# Shaping a minibinder against a bacterial DUF1273 protein

A tryptophan on one of the target's strands is the landmark of this site, with a tyrosine, aliphatic side chains and several lysines around it. The target is a bacterial DUF1273 family protein, and its partner is a 67-residue minibinder. All structures and outcomes here are computed, not measured.

Target sequence: MNKKVFISGSISIKRLPKEALKSIDKIISKKFEILVGDARGVDSLVQRYCASRGYYNVKVYSIYDIPRNKISDKFRFEKVEVTESVRRKRESERQQAKDQAMTRDCDYCLVIWNGKSKGSYANILRAKELKKGLKVVINN

Starting binder: QSEAEKAQVEKIKAYLLRLLDKLLKLAQKAEKKDPELAEEIFEMTRMVFSIYQDVDDENEKKWLDEQ

Co-folded model of the target and the binder:
């Protein structure tokens, strides 16, 4: 019975804070699946950290056929299909489909947030709305 | 907690989220023209979010099913 953890955060973050690393280490120790996006920033940093720990129970989500960033060939891949009307929207709006899918699929959410980015804030609100277990790490 | 107390907590949580939304929008509007003011408002946002978490934690399932 493996639980799933959606990890997300601000694109502008350059280094995962210690509390986020401790949380990820705990997820790894429980052998839970990590769901993560294909963006730069937190998405890529989490993928790199997992690979550095030899942890490959990771699924990368993307709205594209070829994910923007998938750090290891050993990670799984999930393409999120978007409707034609969504496809014509701005990039930020199209990427919401990916976040919605991961929030729906997960049991827990970890959000590594700079306190500014709208995408991370939306993920926090979505996790609360869907009643997922939520931890927020503020990287100030 | 009684049902009345739980309902009041939910109202407080909703108000804090509305306040967060307004603060984030104001900070983002100010960011180009007055970045020092924007940063002060972002700090208020982080403070309000901390209060929201304190109010929320007592009534929800624990992170990773921890006790």
């Amino acid at each position: 019975m493996n639980k799933k953890v959606f990890i997300s955060g601000s694109i502008s973050i350059k280094r995962l804070p210690k509390e986020a690393l401790k949380s990820i280490d705990k997820i790894i120790s429980k052998k839970f699946e990590i769901l993560v996006g294909d963006a730069r920033g937190v998405d890529s940093l989490v993928q790199r950290y997992c690979a550095s720990r030899g942890y490959y129970n990771v699924k990368v989500y993307s709205i594209y056929d070829i994910p923007r960033n998938k750090i290891s060939d050993k990670f799984r891949f999930e393409k999120v299909e978007v409707t034609e009307s969504v496809r014509r929207k701005r990039e930020s709006e199209r990427q919401q489909a990916k976040d919605q899918a991961m929030t729906r699929d997960c049991d827990y959410c970890l959000v590594i947030w700079n306190g500014k980015s709208k995408g991370s804030y939306a993920n926090i609100l979505r996790a609360k709305e869907l009643k997922k277990g939520l931890k927020v790490v503020i990287n100030n | 907690q009684s049902e009345a107390e739980k309902a009041q907590v939910e109202k407080i949580k909703a108000y804090l989220l509305r306040l967060l939304d307004k603060l984030l929008k104001l900070a983002q509007k100010a960011e180009k023209k007055d970045p020092e003011l924007a940063e002060e408002i972002f700090e208020m946002t982080r403070m309000v979010f901390s209060i929201y978490q304190d109010v929320d934690d007592e009534n929800e399932k624990k992170w990773l099913d921890e006790q």

The binder's first helix lies along target Tyr121, and its second covers the landmark, Trp113, and the loop bearing target Lys116. Its tail reaches a separate patch around target Tyr108. Each step edits the best design so far, and only improvements are carried forward.

## The polar rim

Step 1 changes Glu39 to Leu in the second helix and Glu66 to Asp in the tail. On this prediction, the pair would weaken binding. Leu39 only grazes target Lys116, where glutamate formed a salt bridge, and the shorter Asp66 loses the bridge to target Lys26. Lost charge pairing is a likely cause, though the edits cannot be separated.

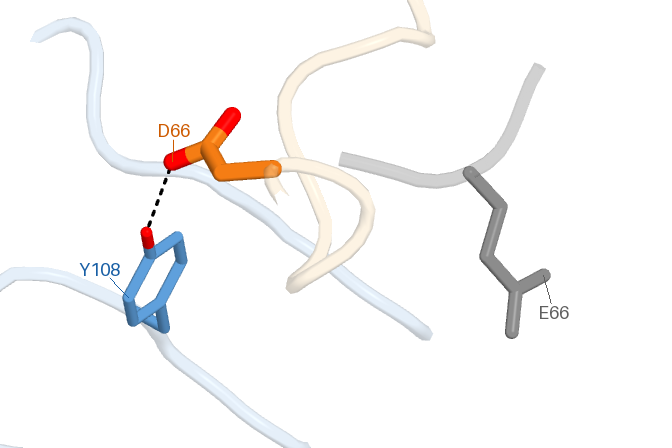
Glu66 to Asp near target Tyr108, with the old binder overlaid on the new pose, the old side chain gray, the new one orange and the target residue blue. Dashes in these pictures mark polar contacts in a single prediction; only those that persist from model to model count as bonds in the text.

Step 2 evaluates Glu43 to His in the second helix, and the result is predicted to bind about as tightly as the starting design. Glutamate only brushes target Asn140 and histidine finds no lasting partner, so little seems at stake. Glu43 stays.

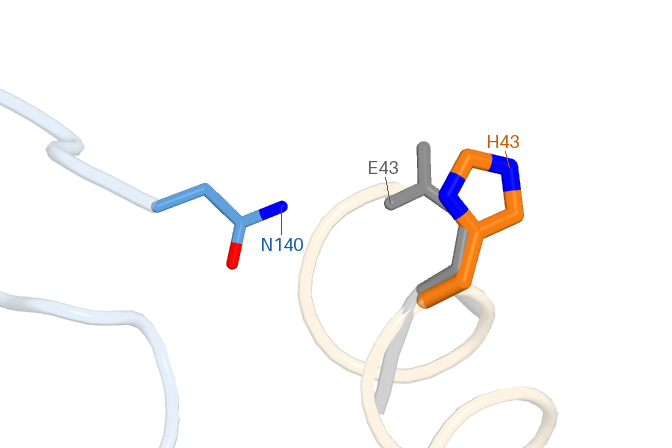
Glu43 to His beside target Asn140.

## The tail and the first helix

Step 3 combines Leu20 to Met in the first helix with Leu64 to Glu in the tail, and predicted binding falls steeply. Leu20 originally rests on target Tyr121, while Leu64 sits among target Lys26, Ile27, Lys30, Phe32 and Tyr108. The variant cannot be placed reliably, so its contacts are unknown. A charge entering that largely greasy patch is a plausible problem, but methionine may contribute.

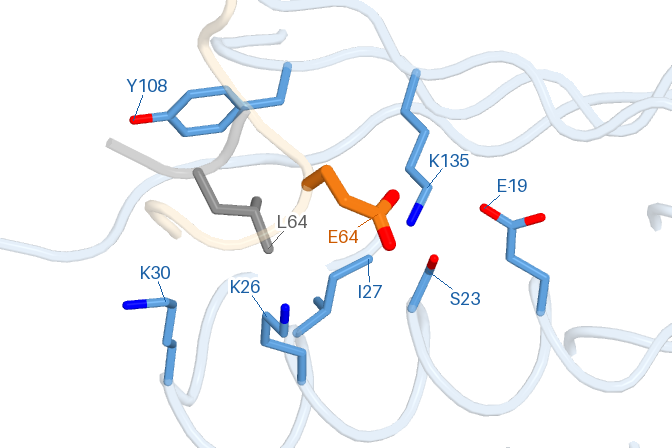
Leu64 to Glu, overlaid on the earlier pose, among target residues including Lys26, Ile27, Lys30 and Tyr108.

Step 4 examines Trp63 to Ala in the tail, which diminishes predicted binding. The indole spreads across target Ile27, Tyr108, Cys109, Leu110, Leu134 and Lys135, whereas alanine's methyl group scarcely reaches Leu134. Binder Leu64 also loses part of its packing, suggesting that the tryptophan helps seat its neighbour.

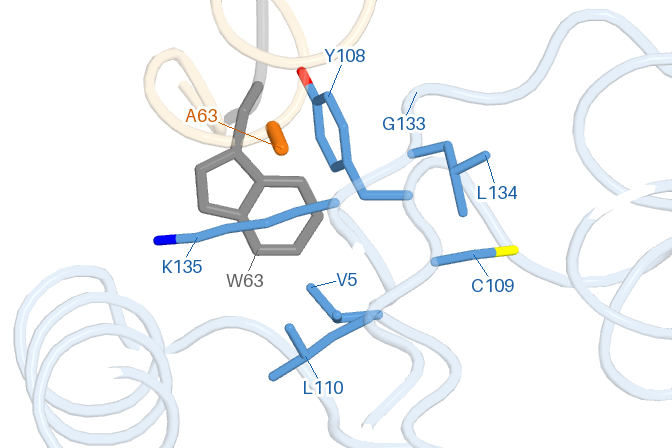
Trp63 to Ala against target Tyr108, Cys109, Leu110, Leu134 and Lys135.

Step 5 changes Trp63 to Val, which on this prediction would make binding far weaker. No dependable binding arrangement emerges. Like alanine, valine presumably cannot cover the surface that the indole does, but the contacts do not explain why it fares worse.

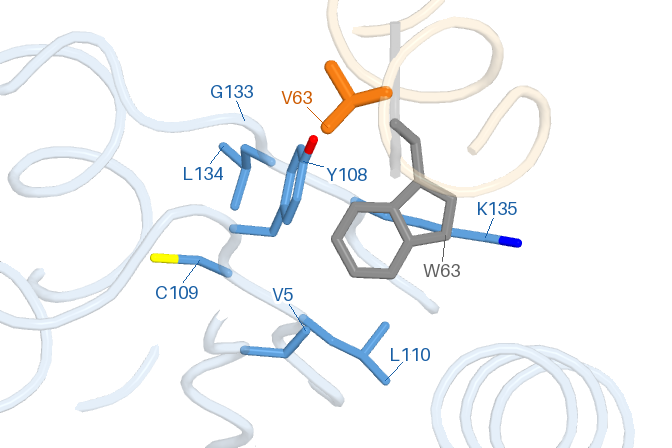
Trp63 to Val against target Tyr108, Cys109, Leu110, Leu134 and Lys135.

Step 6 evaluates Leu20 to Trp with Asp65 to Pro in the tail, and the modelled result is a looser binder. Trp20 reaches target Trp113 as well as Tyr121, but binder Leu24 loses both, as if crowded out. Proline gives up aspartate's hydrogen bond to target Tyr108 and makes a backbone one to target Lys26. Either trade could be responsible.

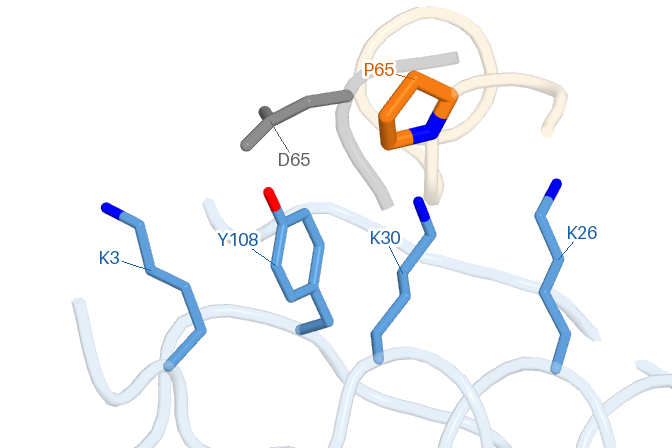
Asp65 to Pro with target Lys3, Lys26, Lys30 and Tyr108.

## The helices facing target Val136 and Tyr121

Step 7 takes Gln53 to Leu in the second helix, and predicted binding moves downward. Both side chains merely skim target Val136, so the contacts offer no explanation. A hydrophobic neighbour does not guarantee that a hydrophobic edit will help.

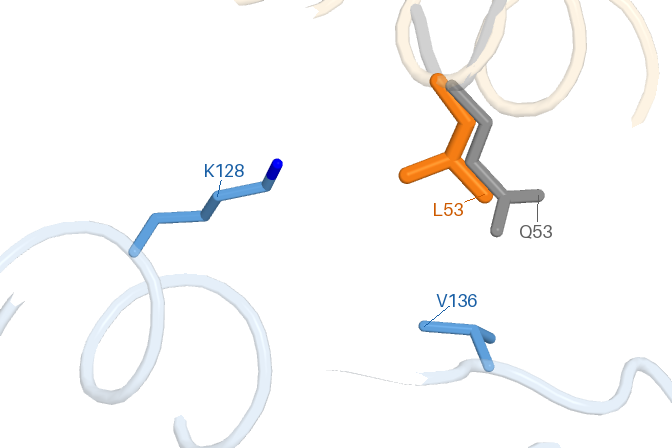
Gln53 to Leu near target Lys128 and Val136.

Step 8 examines Gln53 to Asn together with Trp63 to Ala, and computed binding is reduced. The shorter amide loses its light touch on target Val136, and alanine again vacates the indole's broad footprint. Binder Gln67 picks up contacts with target Lys30 and Tyr108, apparently too little to compensate. Since Ala63 is already unfavorable alone, asparagine's share is unclear.

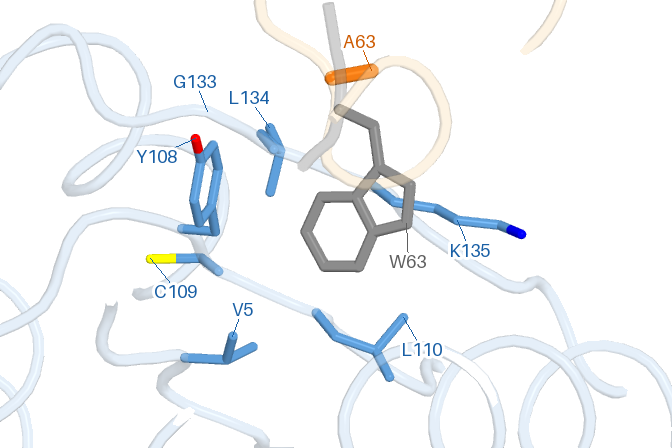
Trp63 to Ala with target Val5, Tyr108, Leu110 and Leu134 among the residues shown.

Step 9 changes Asp21 to Ser and Leu24 to Val, both in the first helix. The prediction is for much weaker binding. Ser21 gains a backbone hydrogen bond to target Tyr121, which aspartate only grazed. Val24 keeps Tyr121 but no longer reaches target Trp113. Valine is shorter than leucine and less comfortable in a helix, which may matter, although neither edit is tested alone.

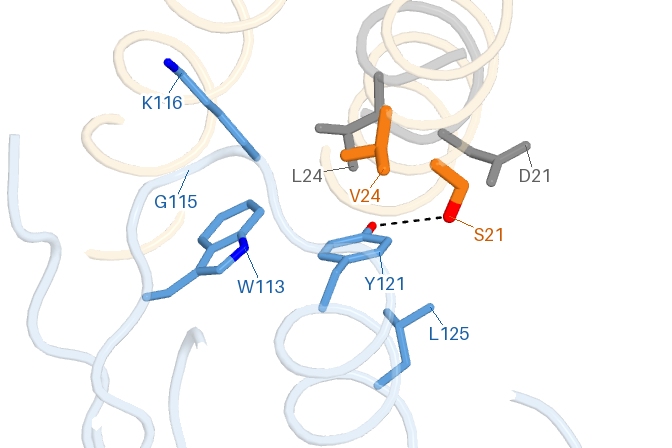
Leu24 to Val and Asp21 to Ser near target Trp113, Tyr121 and Leu125.

## The tail and the third helix

Step 10 evaluates Leu64 to His, and the variant is expected to bind more loosely than the best design so far, still the starting one. Histidine leaves the patch around target Ile27 and Phe32 and just brushes target Lys135. The tail rearranges, with binder Asp65 losing target Tyr108 and binder Glu66 losing its salt bridge. A polar ring seems a poor substitute for leucine here.

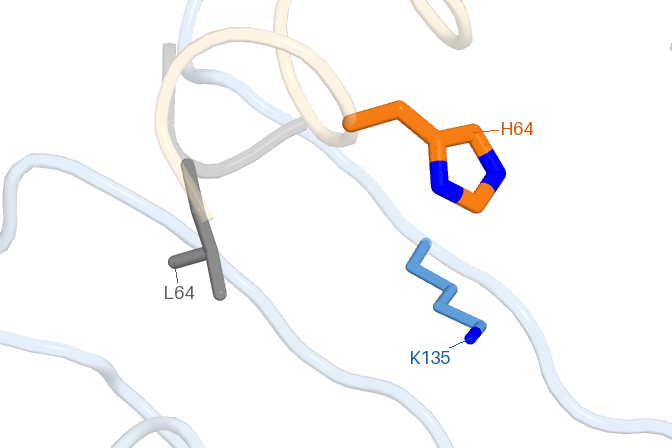
Leu64 to His near target Lys135, with the old binder overlaid on the new pose.

Step 11 takes Glu60 to Trp in the third helix, and predicted binding moves upward. Glutamate has no stable partner, whereas the indole lies against target Lys135, whose long hydrocarbon stem suits an aromatic face. Binder Gln53 also settles onto target Val136, while binder Trp63 and Leu64 shift. The gain may come from the new contact or from this wider adjustment. Trp60 is carried forward.

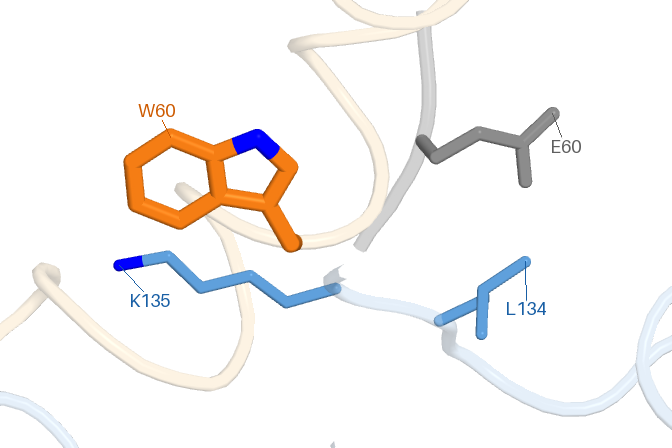
Glu60 to Trp beside target Leu134 and Lys135, with the old binder overlaid on the new pose.

Step 12 examines Leu64 to Gln, which lowers predicted binding relative to the Trp60 design. Leucine now rests against target Ser23 and Lys26, and glutamine holds on to neither. A salt bridge from binder Asp65 to target Lys26 disappears too. Even in its shifted position, residue 64 appears to need a nonpolar side chain.

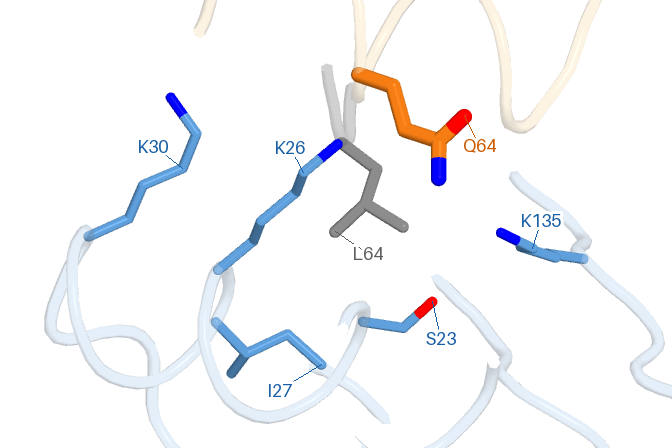
Leu64 to Gln with target Ser23, Lys26, Ile27, Lys30 and Lys135.

## The second helix over target Trp113

Step 13 pairs Glu39 to Leu with Phe49 to Leu, both in the second helix. On this prediction, binding would be far weaker. Position 39 again loses its salt bridge to target Lys116, though binder Glu31 takes up that lysine. Leu49 keeps target Trp113 and Val136 but exchanges Ile124 for Ile138. Both changes may cost something, yet these modest shifts do not fully explain so large a drop.

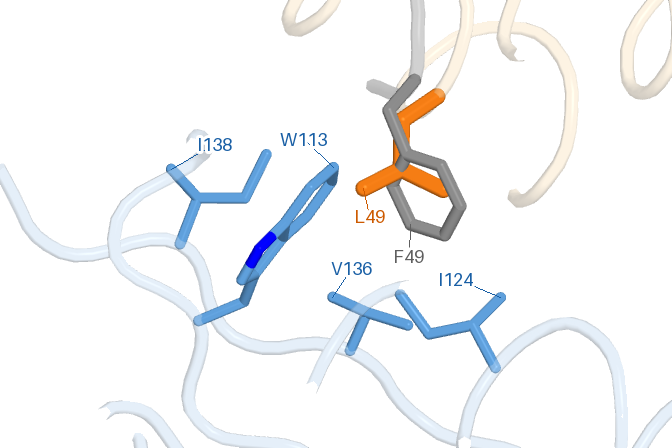
Phe49 to Leu against target Trp113, Ile124, Val136 and Ile138.

Step 14 evaluates Lys13 to Met in the first helix with Phe49 to Met, giving a binder predicted to be tighter than the best design so far. Position 13 has no lasting target contact in either form. Met49 retains target Trp113, Ile124 and Val136 and adds Ile138, perhaps because a flexible chain follows this uneven surface well. Binder Asp21 also gains a hydrogen bond to target Tyr121. Neither edit can claim the credit alone, and both are kept.

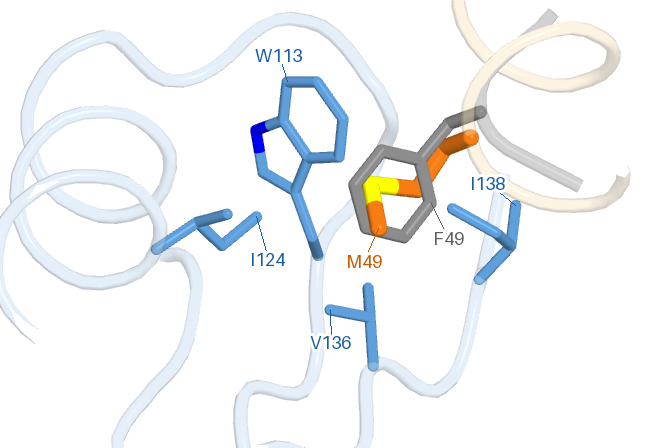
Phe49 to Met against target Trp113, Ile124, Val136 and Ile138.

## The tail and the surrounding lysines

Step 15 takes Leu64 to Lys, and computed binding declines. Leucine's contacts with target Ser23 and Lys26 vanish, as does binder Asp65's salt bridge to that lysine. As with histidine and glutamine, lost nonpolar packing is the likely cause, and the target's nearby positive charges may add repulsion.

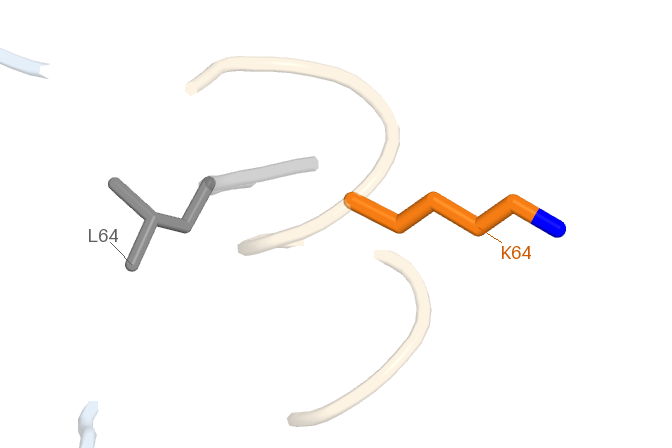
Leu64 to Lys, with the old binder overlaid on the new pose and no target residue close enough to draw.

Step 16 examines Asp56 to Asn, in the loop after the second helix, together with Leu64 to Phe. Modelled binding is diminished. Neutral Asn56 forfeits the salt bridge to target Lys128 and only skims target Leu134, while binder Tyr52 also leaves that lysine. Phe64 spreads over target Lys26, Ile27, Lys30, Phe32 and Tyr108. The lost charge pair may outweigh this broader packing, or the ring itself may fit less well.

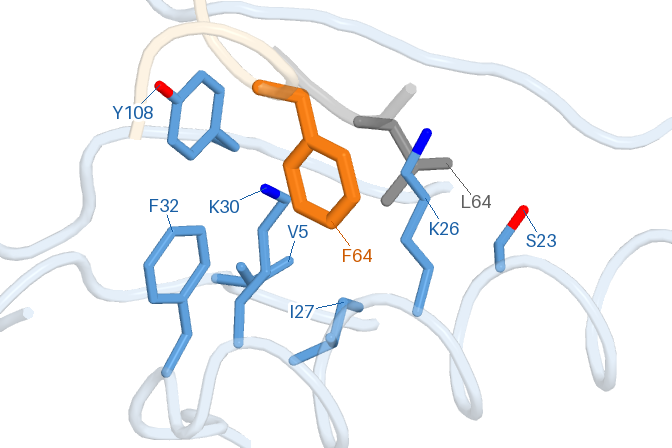
Leu64 to Phe among target residues including Lys26, Ile27, Lys30, Phe32 and Tyr108.

Step 17 changes Phe42 to Tyr in the second helix and Trp60 to Gln. On this prediction, the pair would strengthen binding. Tyr42 lies against target Lys116 just as phenylalanine did, and Gln60 gives up the contact with target Lys135. The gains appear elsewhere: binder Leu17 meets target Leu125, binder Asn59 hydrogen bonds to the backbone of target Leu134, and the backbone of binder Lys62 bonds to target Tyr108. The third helix may simply sit better, though neither edit is isolated. Both are kept.

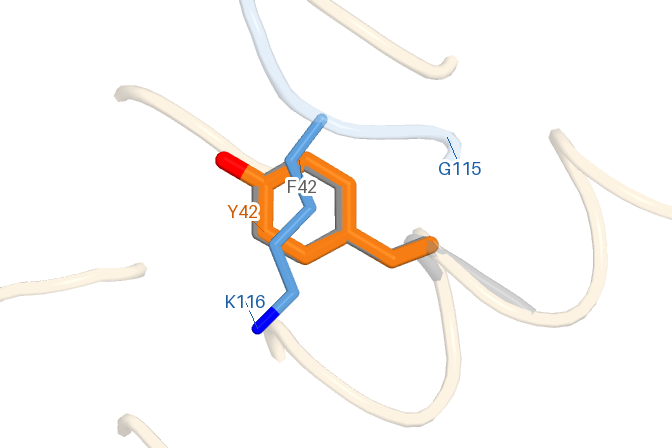
Phe42 to Tyr beside target Gly115 and Lys116.

## The whole interface

The design from step 17 is the best overall, with a confidently modelled interface and much stronger predicted binding than the start. Its net edits are Lys13 to Met, Phe42 to Tyr, Phe49 to Met and Glu60 to Gln.

Final binder: QSEAEKAQVEKIMAYLLRLLDKLLKLAQKAEKKDPELAEEIYEMTRMVMSIYQDVDDENQKKWLDEQ

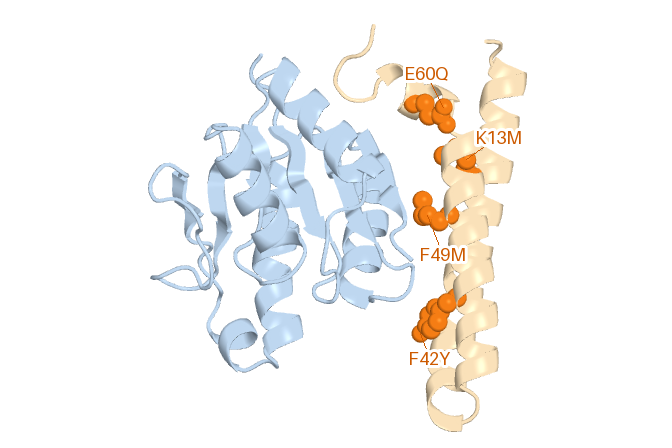
The final complex, with the target pale blue, the binder pale orange and the side chains that differ from the start as orange spheres.

The predictions favor a binder that covers both hydrophobic patches. Around target Trp113 and Tyr121, they favor leucines at binder positions 20 and 24, and a nonpolar side chain at 49 that spans target Ile124 and Ile138, as methionine does. Around target Tyr108 and Ile27, they favor a broad indole at binder position 63 and leucine at 64, the preferences best supported by single edits.

At the rim, the favored design keeps acidic Glu39, Asp56 and Glu66 opposite target Lys116, Lys128 and Lys26, respectively, although that evidence comes from paired edits. It also keeps an aromatic ring at binder position 42 and glutamine at 53, while position 60 need not touch the target at all. The predictions argue against shrinking binder Trp63, putting a polar or charged residue at 64 or placing leucine at 53 and, more tentatively, against shortening binder Leu24 or giving up the salt bridges to the target's lysines.